# Mutations at a minibinder's interface with ketohydroxyglutarate aldolase

The binder covered a surface of ketohydroxyglutarate aldolase from Actinomycetes made up of a β-sheet face, an exposed strand and the proline-rich tail that follows it. Strand 4 of the 94-residue minibinder paired with the exposed strand, helix 1 lay along that strand and the tail, and strand 3 and helix 3 reached across the sheet. All binding outcomes were predicted from modeled target–binder complexes, and neither structures nor outcomes were measured.

Target sequence: MNNPSPGAEPVGVILSVDPDRFSDVVEALRRTGLTVTGEQPVLGTLAGTIAEDRIPELSRVDGVESVDRERTYRLPPPDSPVE

Starting binder: SKKRAEYYLKYFIKALKREGEDYAAELLELLMKKGLLTLEEDKNGVINVYVNIPGKSPDENIPIIRMEPEPDGRTVKVTILPDKQLKKVEKLVQ

Computed backbone of the complex, before any changes:
Amino acid sequence: MNNPSPGAEPVGVILSVDPDRFSDVVEALRRTGLTVTGEQPVLGTLAGTIAEDRIPELSRVDGVESVDRERTYRLPPPDSPVE
Amino acid sequence: SKKRAEYYLKYFIKALKREGEDYAAELLELLMKKGLLTLEEDKNGVINVYVNIPGKSPDENIPIIRMEPEPDGRTVKVTILPDKQLKKVEKLVQ
Repeated sequence: MNNPSPGAEPVGVILSVDPDRFSDVVEALRRTGLTVTGEQPVLGTLAGTIAEDRIPELSRVDGVESVDRERTYRLPPPDSPVE
Repeated sequence: SKKRAEYYLKYFIKALKREGEDYAAELLELLMKKGLLTLEEDKNGVINVYVNIPGKSPDENIPIIRMEPEPDGRTVKVTILPDKQLKKVEKLVQ
């Protein structure tokens, strides 16, 4: 129930990969330490989680076009207006 | 519930505008207005936003946003398709 240490918790990422090589690139990404949570082969999109310090290694995998990490937002307090 | 999921999505769209992500924000507003978004909340409270493709079955819905609320009720982690992929999705719905 305690908060995990920074860098110990996996970080969500979205990747663009070459759709013509999708399966091969995904397999290489898994070997780099990516846990895949979703695939869209037609778009060449892959969702997953990875240790934060390993994110730069994802960009180096041949066939990866981009890597974007999750964004974190703090919501207004529950009784604040949302417009 | 759908009201909770819509709350998070509307907040995220406003956040995109504040961050200067105008294309993503405008596309999401258009898709909401056209009724082309499906919001699903799983047992863990994770909200997935899908785009419905006109003329295609729901099995071909495309996930574009994942929103993971933290237990504190004040923080949400969000991933969204990059603009390049969002443009491909826009072409599919036009």

Each variant was made from and compared with the template, the best design at that point.

## The flanking helices and strands

The first variant combined Y11K and K88A. Binder Y11 had rested on target L75 and P76 and hydrogen-bonded to the target R74 backbone, while K88 in helix 3 lay against target L43. The pair probably left the modeled binder binding less tightly. The pose shifted, K11 engaged target P76 but not L75, and A88 only grazed target L43, suggesting a loss of hydrophobic cover over the leucines.

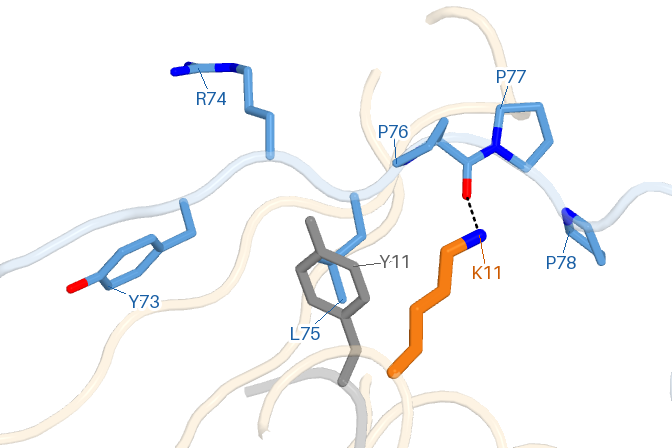
Y11K beside target R74, L75 and P76, with the old side chain gray, the new one orange and target residues blue. Dashes in these pictures mark polar contacts in a single prediction; the discussion ignores those that don't recur across predictions.

P63Y, V76D and K84Y altered a proline touching target Q40, a valine paired with the target Y73 backbone and resting on L75, and a lysine salt-bridged to target E65. Their net effect was to reduce predicted binding. Y84 hydrogen-bonded to target S66 and D68, but the binder moved and D76 paired with target L75 instead. Aspartate, charged and a poor strand former, may have disturbed the pairing.

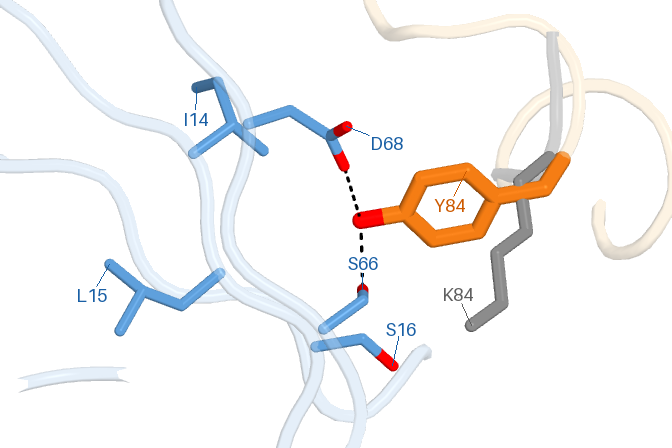
K84Y near target S16, S66 and D68, with the old binder laid onto the new pose.

Y11W enlarged the ring on target L75 and P76, and R74Q neutralized a binder loop arginine that paired with the target L75 backbone close to the target's own R74. This variant seemed, by prediction, to bind about as strongly as the template, which was retained. In a shifted pose, W11 covered target L75 and P78, while Q74 lost the backbone bond. Reduced charge repulsion may have offset that loss.

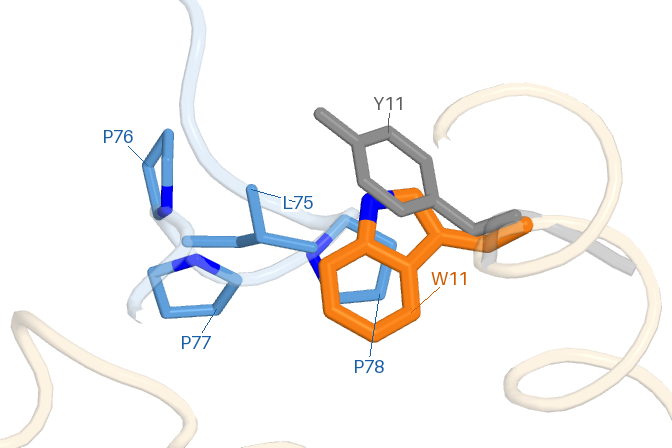
Y11W near target L75 and P78, with the old binder laid onto the new pose.

R74W, Q85M and K88M replaced the same arginine, a glutamine hydrogen-bonded to target S16, and the lysine on target L43. The modeled interface was plausibly less stable. Although the pose changed, W74 kept its backbone pairing and M88 still met target L43. M85 had no consistent partner, so losing the serine hydrogen bond may have contributed.

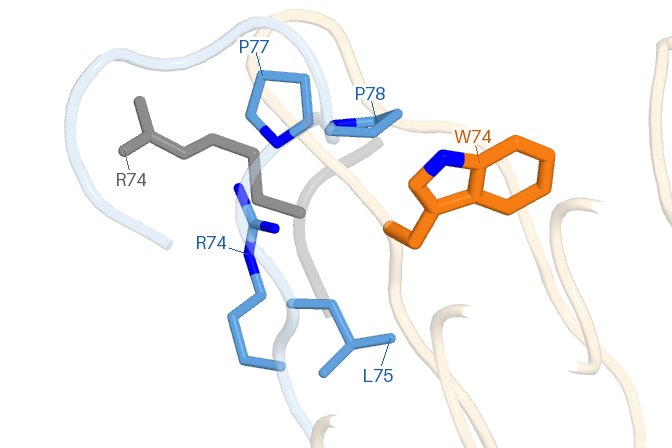
Binder R74W beside target R74, L75 and P77.

## Helix 1 along the target's strand and tail

Y8E and L16A changed a tyrosine lying on target L75 and a leucine just within reach of target R71. The predicted association seemed to deteriorate sharply. E8 scarcely met target L75, A16 had no stable contact, and binder E19 lost its bonds to target R71 and Y73. A carboxylate was probably a poor substitute for a ring beside leucine.

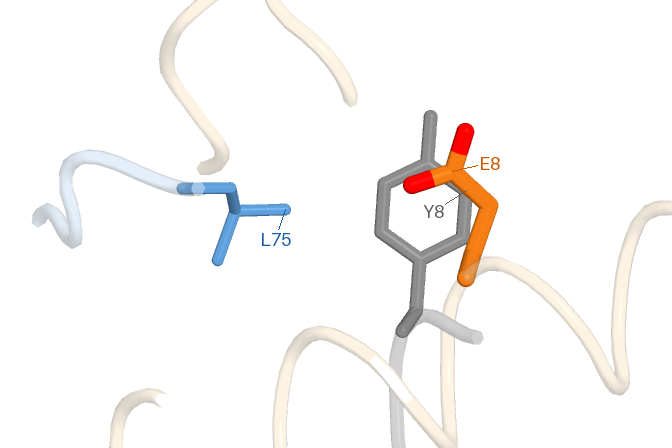
Y8E beside target L75.

Y8F, A15G and L16A altered the same two positions and an alanine touching target Y73. In the model, they appeared to leave the binder worse at binding. The binder moved, F8 settled on target P78, and neither G15 nor A16 held a contact. The smaller residues may have loosened packing, and glycine also tends to destabilize helices.

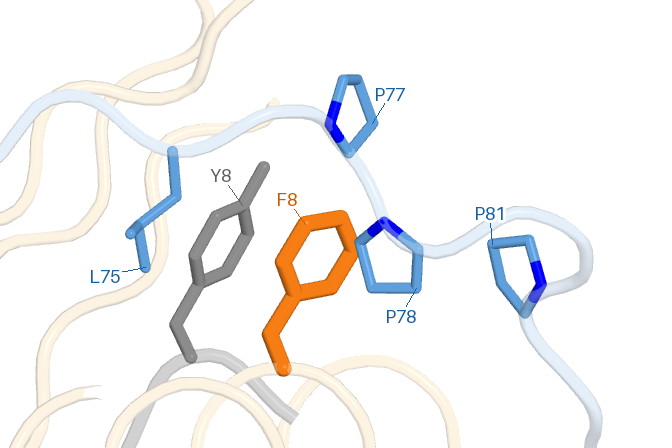
Y8F near target L75, P77 and P78.

K14E, again with L16A, reversed the charge of a lysine that lay against target E83 and bonded to its backbone. Predicted binding was probably less tight. Neither new residue engaged the target steadily. Glutamate may have suited the acidic tail poorly, but all three variants containing L16A lost ground, so the effects could not be separated.

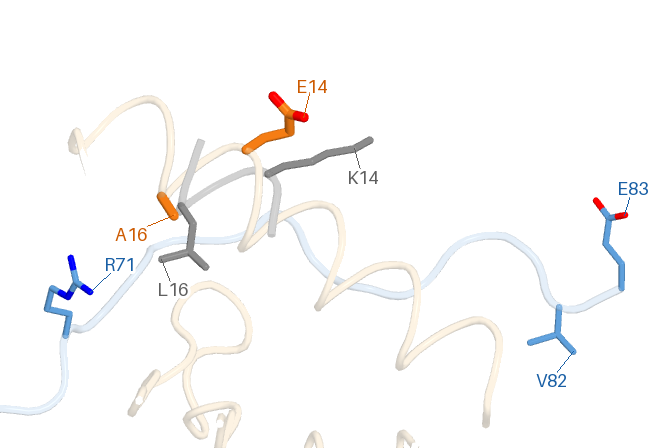
K14E and L16A with target R71, V82 and E83.

Y11F, F12T and P82F changed the tyrosine bonded to the target R74 backbone, a phenylalanine on target Y73 and a loop proline on target I14. In essence, they greatly reduced computed binding. F11 kept only target L75, T12 left target Y73, and F82 found no lasting partner. Binder V76 also switched its backbone pairing from target Y73 to L75, suggesting that lost packing let the strand slip.

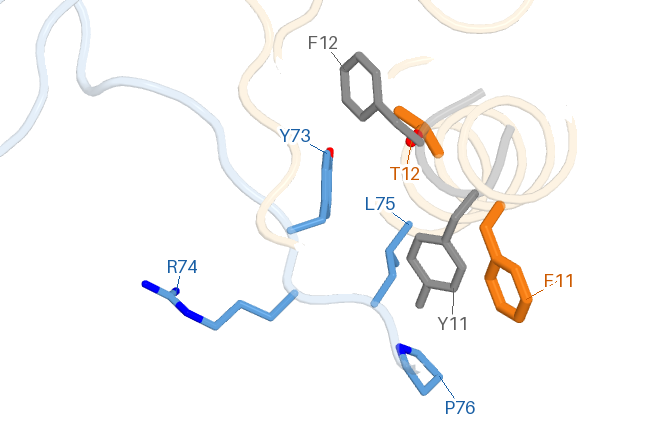
Y11F and F12T beside target Y73, R74 and L75.

K14F and P82E replaced the lysine at target E83 and the proline on target I14. The variant seemed to bind far less strongly than the template in the prediction. It could not be placed reliably on the target, so no contacts explained the result. Charge introduced near hydrophobic target I14 and acidic D68 was one possible cause.

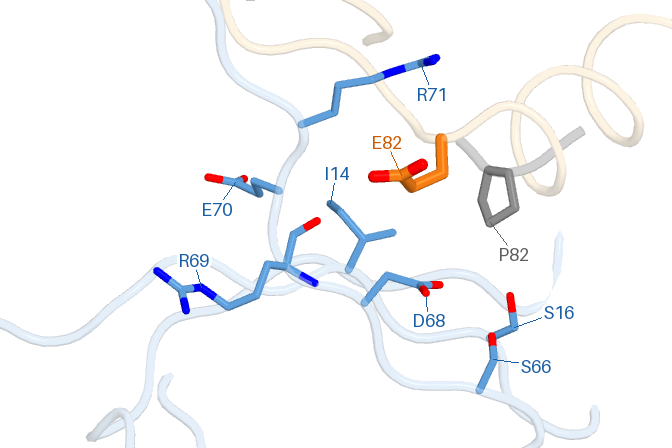
P82E with target I14, D68 and E70.

Y7F removed the hydroxyl from a ring touching target L75 and V82, and R74Q replaced the arginine paired with target L75. The computed interface was plausibly as stable as before, and the template stood. F7 moved onto target P78, D79 and P81, while Q74 only brushed the tail. Binder E19 lost its salt bridge to target R71, suggesting that this bridge was dispensable in the shifted pose.

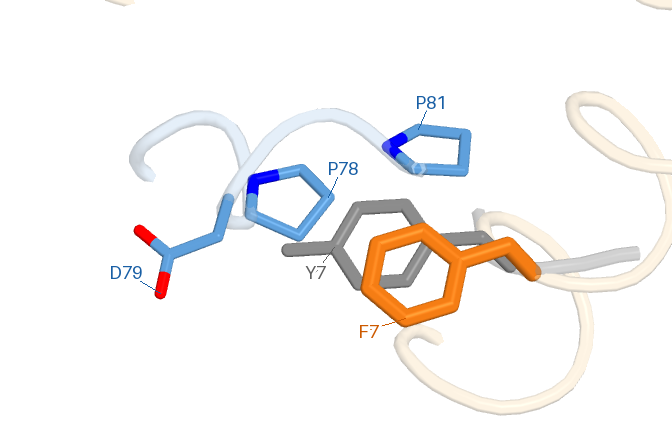
Y7F near target P78, D79 and P81, with the old binder laid onto the new pose.

F12I and E21G changed the phenylalanine on target Y73 and a loop glutamate salt-bridged to target R71. The modeled association seemed to hold, and neither mutation was carried forward. G21 lost the bridge, but I12 still lay against target Y73, so a bulky aliphatic residue could apparently stand in for the ring.

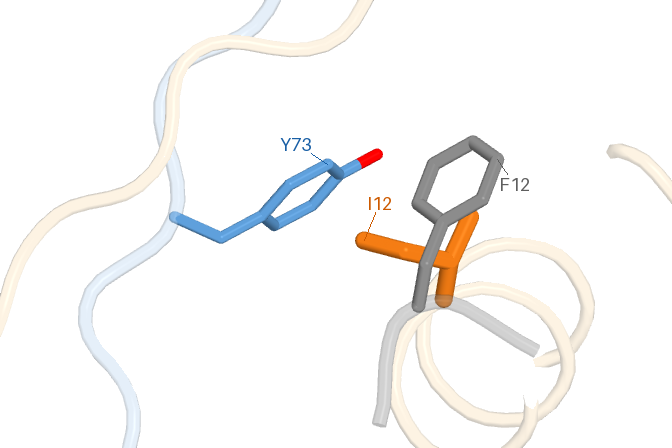
F12I beside target Y73.

## Strand 4 and its surroundings

E21G, at the glutamate bridged to target R71, was next combined with T79A, at a strand 4 threonine resting on target I14 and E70. In the model, the binder appeared much worse at binding. A79 retained those neighbors, while binder R66 and E68 approached target E70, the latter bringing like charges together. Because E21G had been tolerated alongside F12I, T79A was the likelier cause, perhaps through reduced bulk and strand preference.

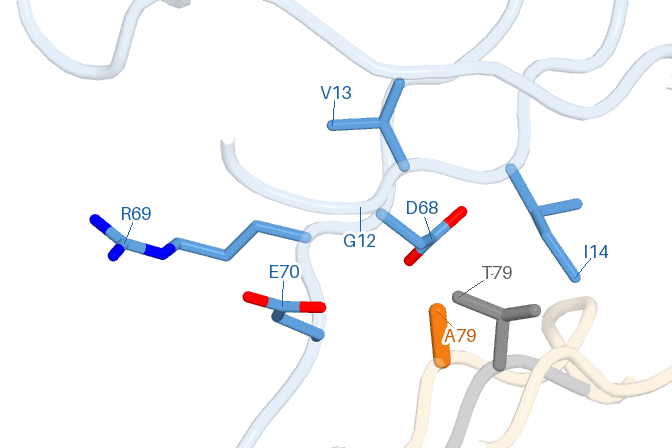
T79A near target V13, I14 and E70.

E19D shortened the glutamate bonded to target R71 and Y73, and R74N replaced the arginine paired with target L75. They probably left the modeled binder binding less tightly. N74 preserved the pairing, but D19 lost the salt bridge and hardly reached target Y73. Aspartate's shorter reach was a plausible cause, although other variants had tolerated losing the bridge.

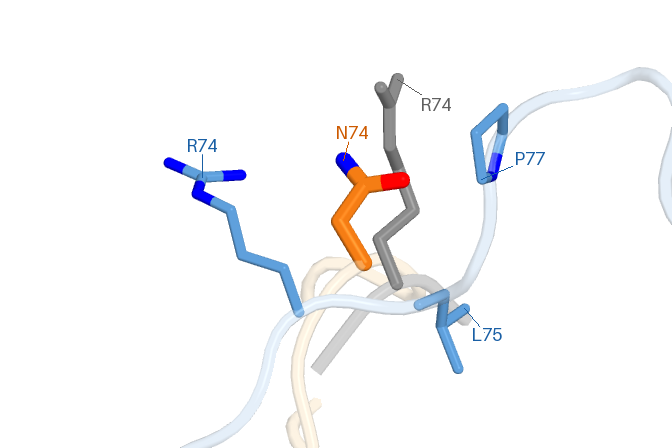
Binder R74N beside target R74, L75 and P77.

Y11R and T79R replaced the tyrosine on target L75 and P76 and the threonine on target I14 and E70. Their combined effect was to boost predicted binding, and this variant became the template. R11 bonded to the target P76 backbone and, unlike the earlier lysine, stayed on target L75. R79 extended across target G12, V13, I14 and E70 and hydrogen-bonded to the target G48 backbone. Arginine probably offered both a long packing surface and a polar tip, though neither mutation was tested alone.

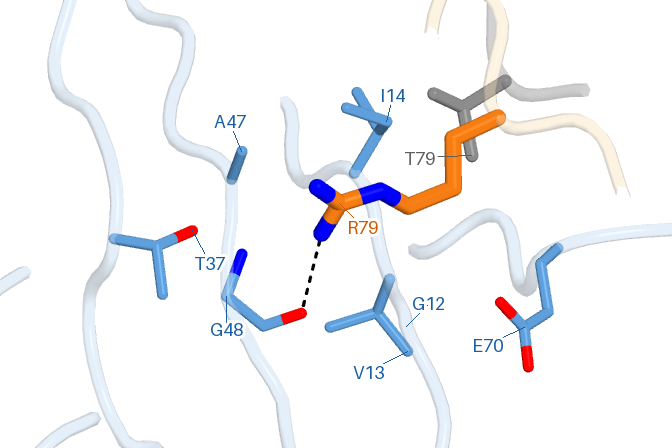
T79R among target G12, V13, I14, G48 and E70.

P63Q and V76A changed the strand 3 proline on target Q40 and the strand 4 valine at target Y73 and L75. The variant seemed, as computed, to bind more strongly than the template, and replaced it. Q63 made a backbone hydrogen bond to target Q40, and A76 kept the valine's contacts, unlike the earlier aspartate. Binder R11, F12 and R18 gained contacts with target L75 or P76, perhaps because alanine let helix 1 settle closer.

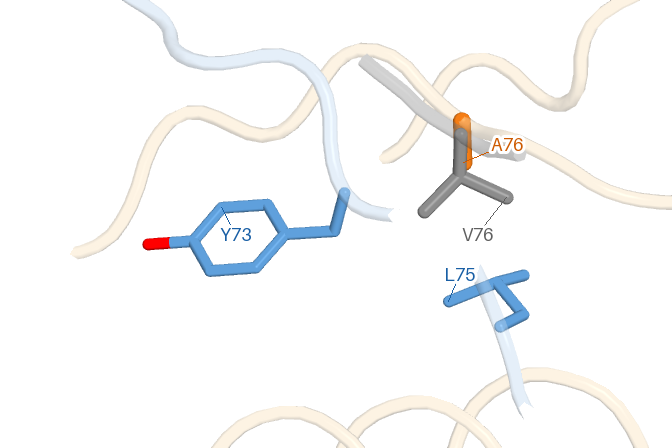
V76A beside target Y73 and L75.

R74N and Q85N altered the binder arginine near target R74 and the glutamine that bonded to target S16 and now touched T45. The predicted interface was plausibly no more or less stable, and the template was kept. Both asparagines preserved the hydrogen bonds, and the like-charge pair disappeared. Any benefit may have been canceled as helix 1 lost some packing against target Y73, L75 and P76.

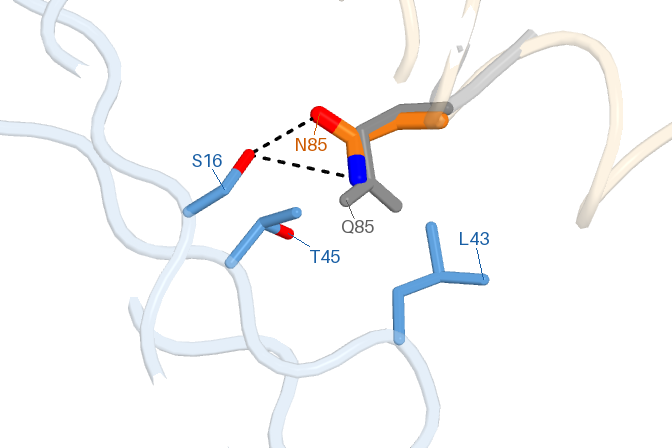
Q85N near target S16, L43 and T45.

T75E and R79A replaced a threonine against target Y73 and R74 and the arginine reaching target G48. The computed association seemed to deteriorate greatly. E75 kept its neighbors and added target T72, whereas A79 lost target G12 and the G48 hydrogen bond. Binder E68 again approached target E70. This resemblance to the T79A variant implicated position 79, without excluding an effect of T75E.

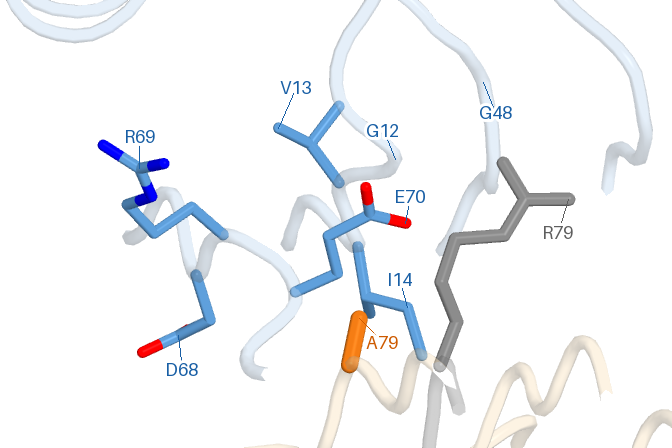
R79A near target G12, I14, G48 and E70.

I62L, at a strand 3 isoleucine touching target L43, was combined with R74N and Q85N, at the residues bonded to target L75 and S16. In the model, the binder appeared better at binding, and all three mutations were kept. L62 still met target L43, the asparagines held their bonds, and binder K84 formed a salt bridge with target E65. Since the asparagine pair alone had been neutral, the gain pointed to I62L in this background. Leucine may have fitted better, although its unchanged partner did not reveal why.

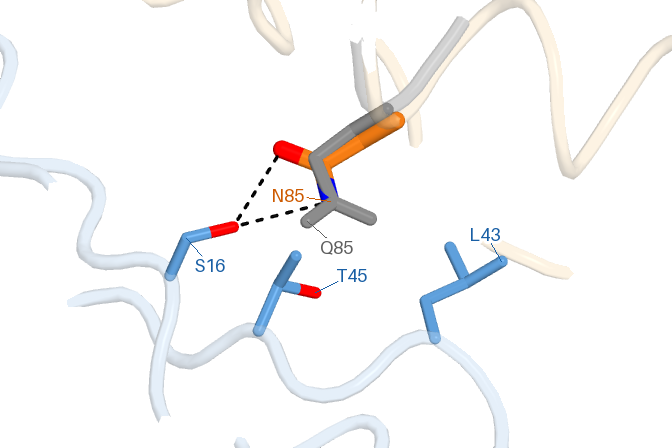
Q85N with target S16, L43 and T45.

## The whole interface

The best design carried Y11R, I62L, P63Q, R74N, V76A, T79R and Q85N. It was predicted to bind far better than the starting binder, with a confidently modeled interface.

Final binder: SKKRAEYYLKRFIKALKREGEDYAAELLELLMKKGLLTLEEDKNGVINVYVNIPGKSPDENLQIIRMEPEPDGNTAKVRILPDKNLKKVEKLVQ

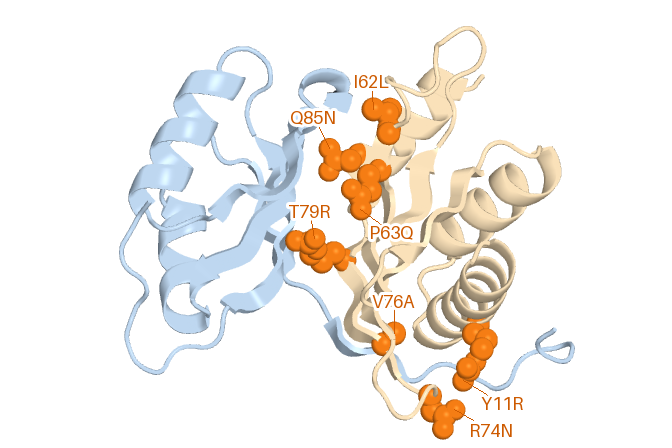
The final complex, with the target pale blue, the binder pale orange and side chains that differ from the start as orange spheres.

The predictions favored a binder whose positions 74, 76 and 78 paired with the backbone of target L75, Y73 and R71, with a small nonpolar residue at 76. Across the sheet, they favored arginine at 79 reaching over target I14 to G48, leucine at 62 against target L43, glutamine at 63 by target Q40, and an amide at 85 for target S16. In helix 1, the preferred designs had tyrosine at 8 and arginine at 11 on target L75, a bulky hydrophobic residue at 12 on target Y73, lysine at 14 by the acidic tail, and glutamate at 19 toward target R71.

The predictions most consistently disfavored alanine at binder position 79. Variants with acidic residues at 8, 14, 75 or 76, smaller residues at 15, 16 or 19, or replacements of P82 or K88 also fared worse, although each of those mutations was seen only in combination with others.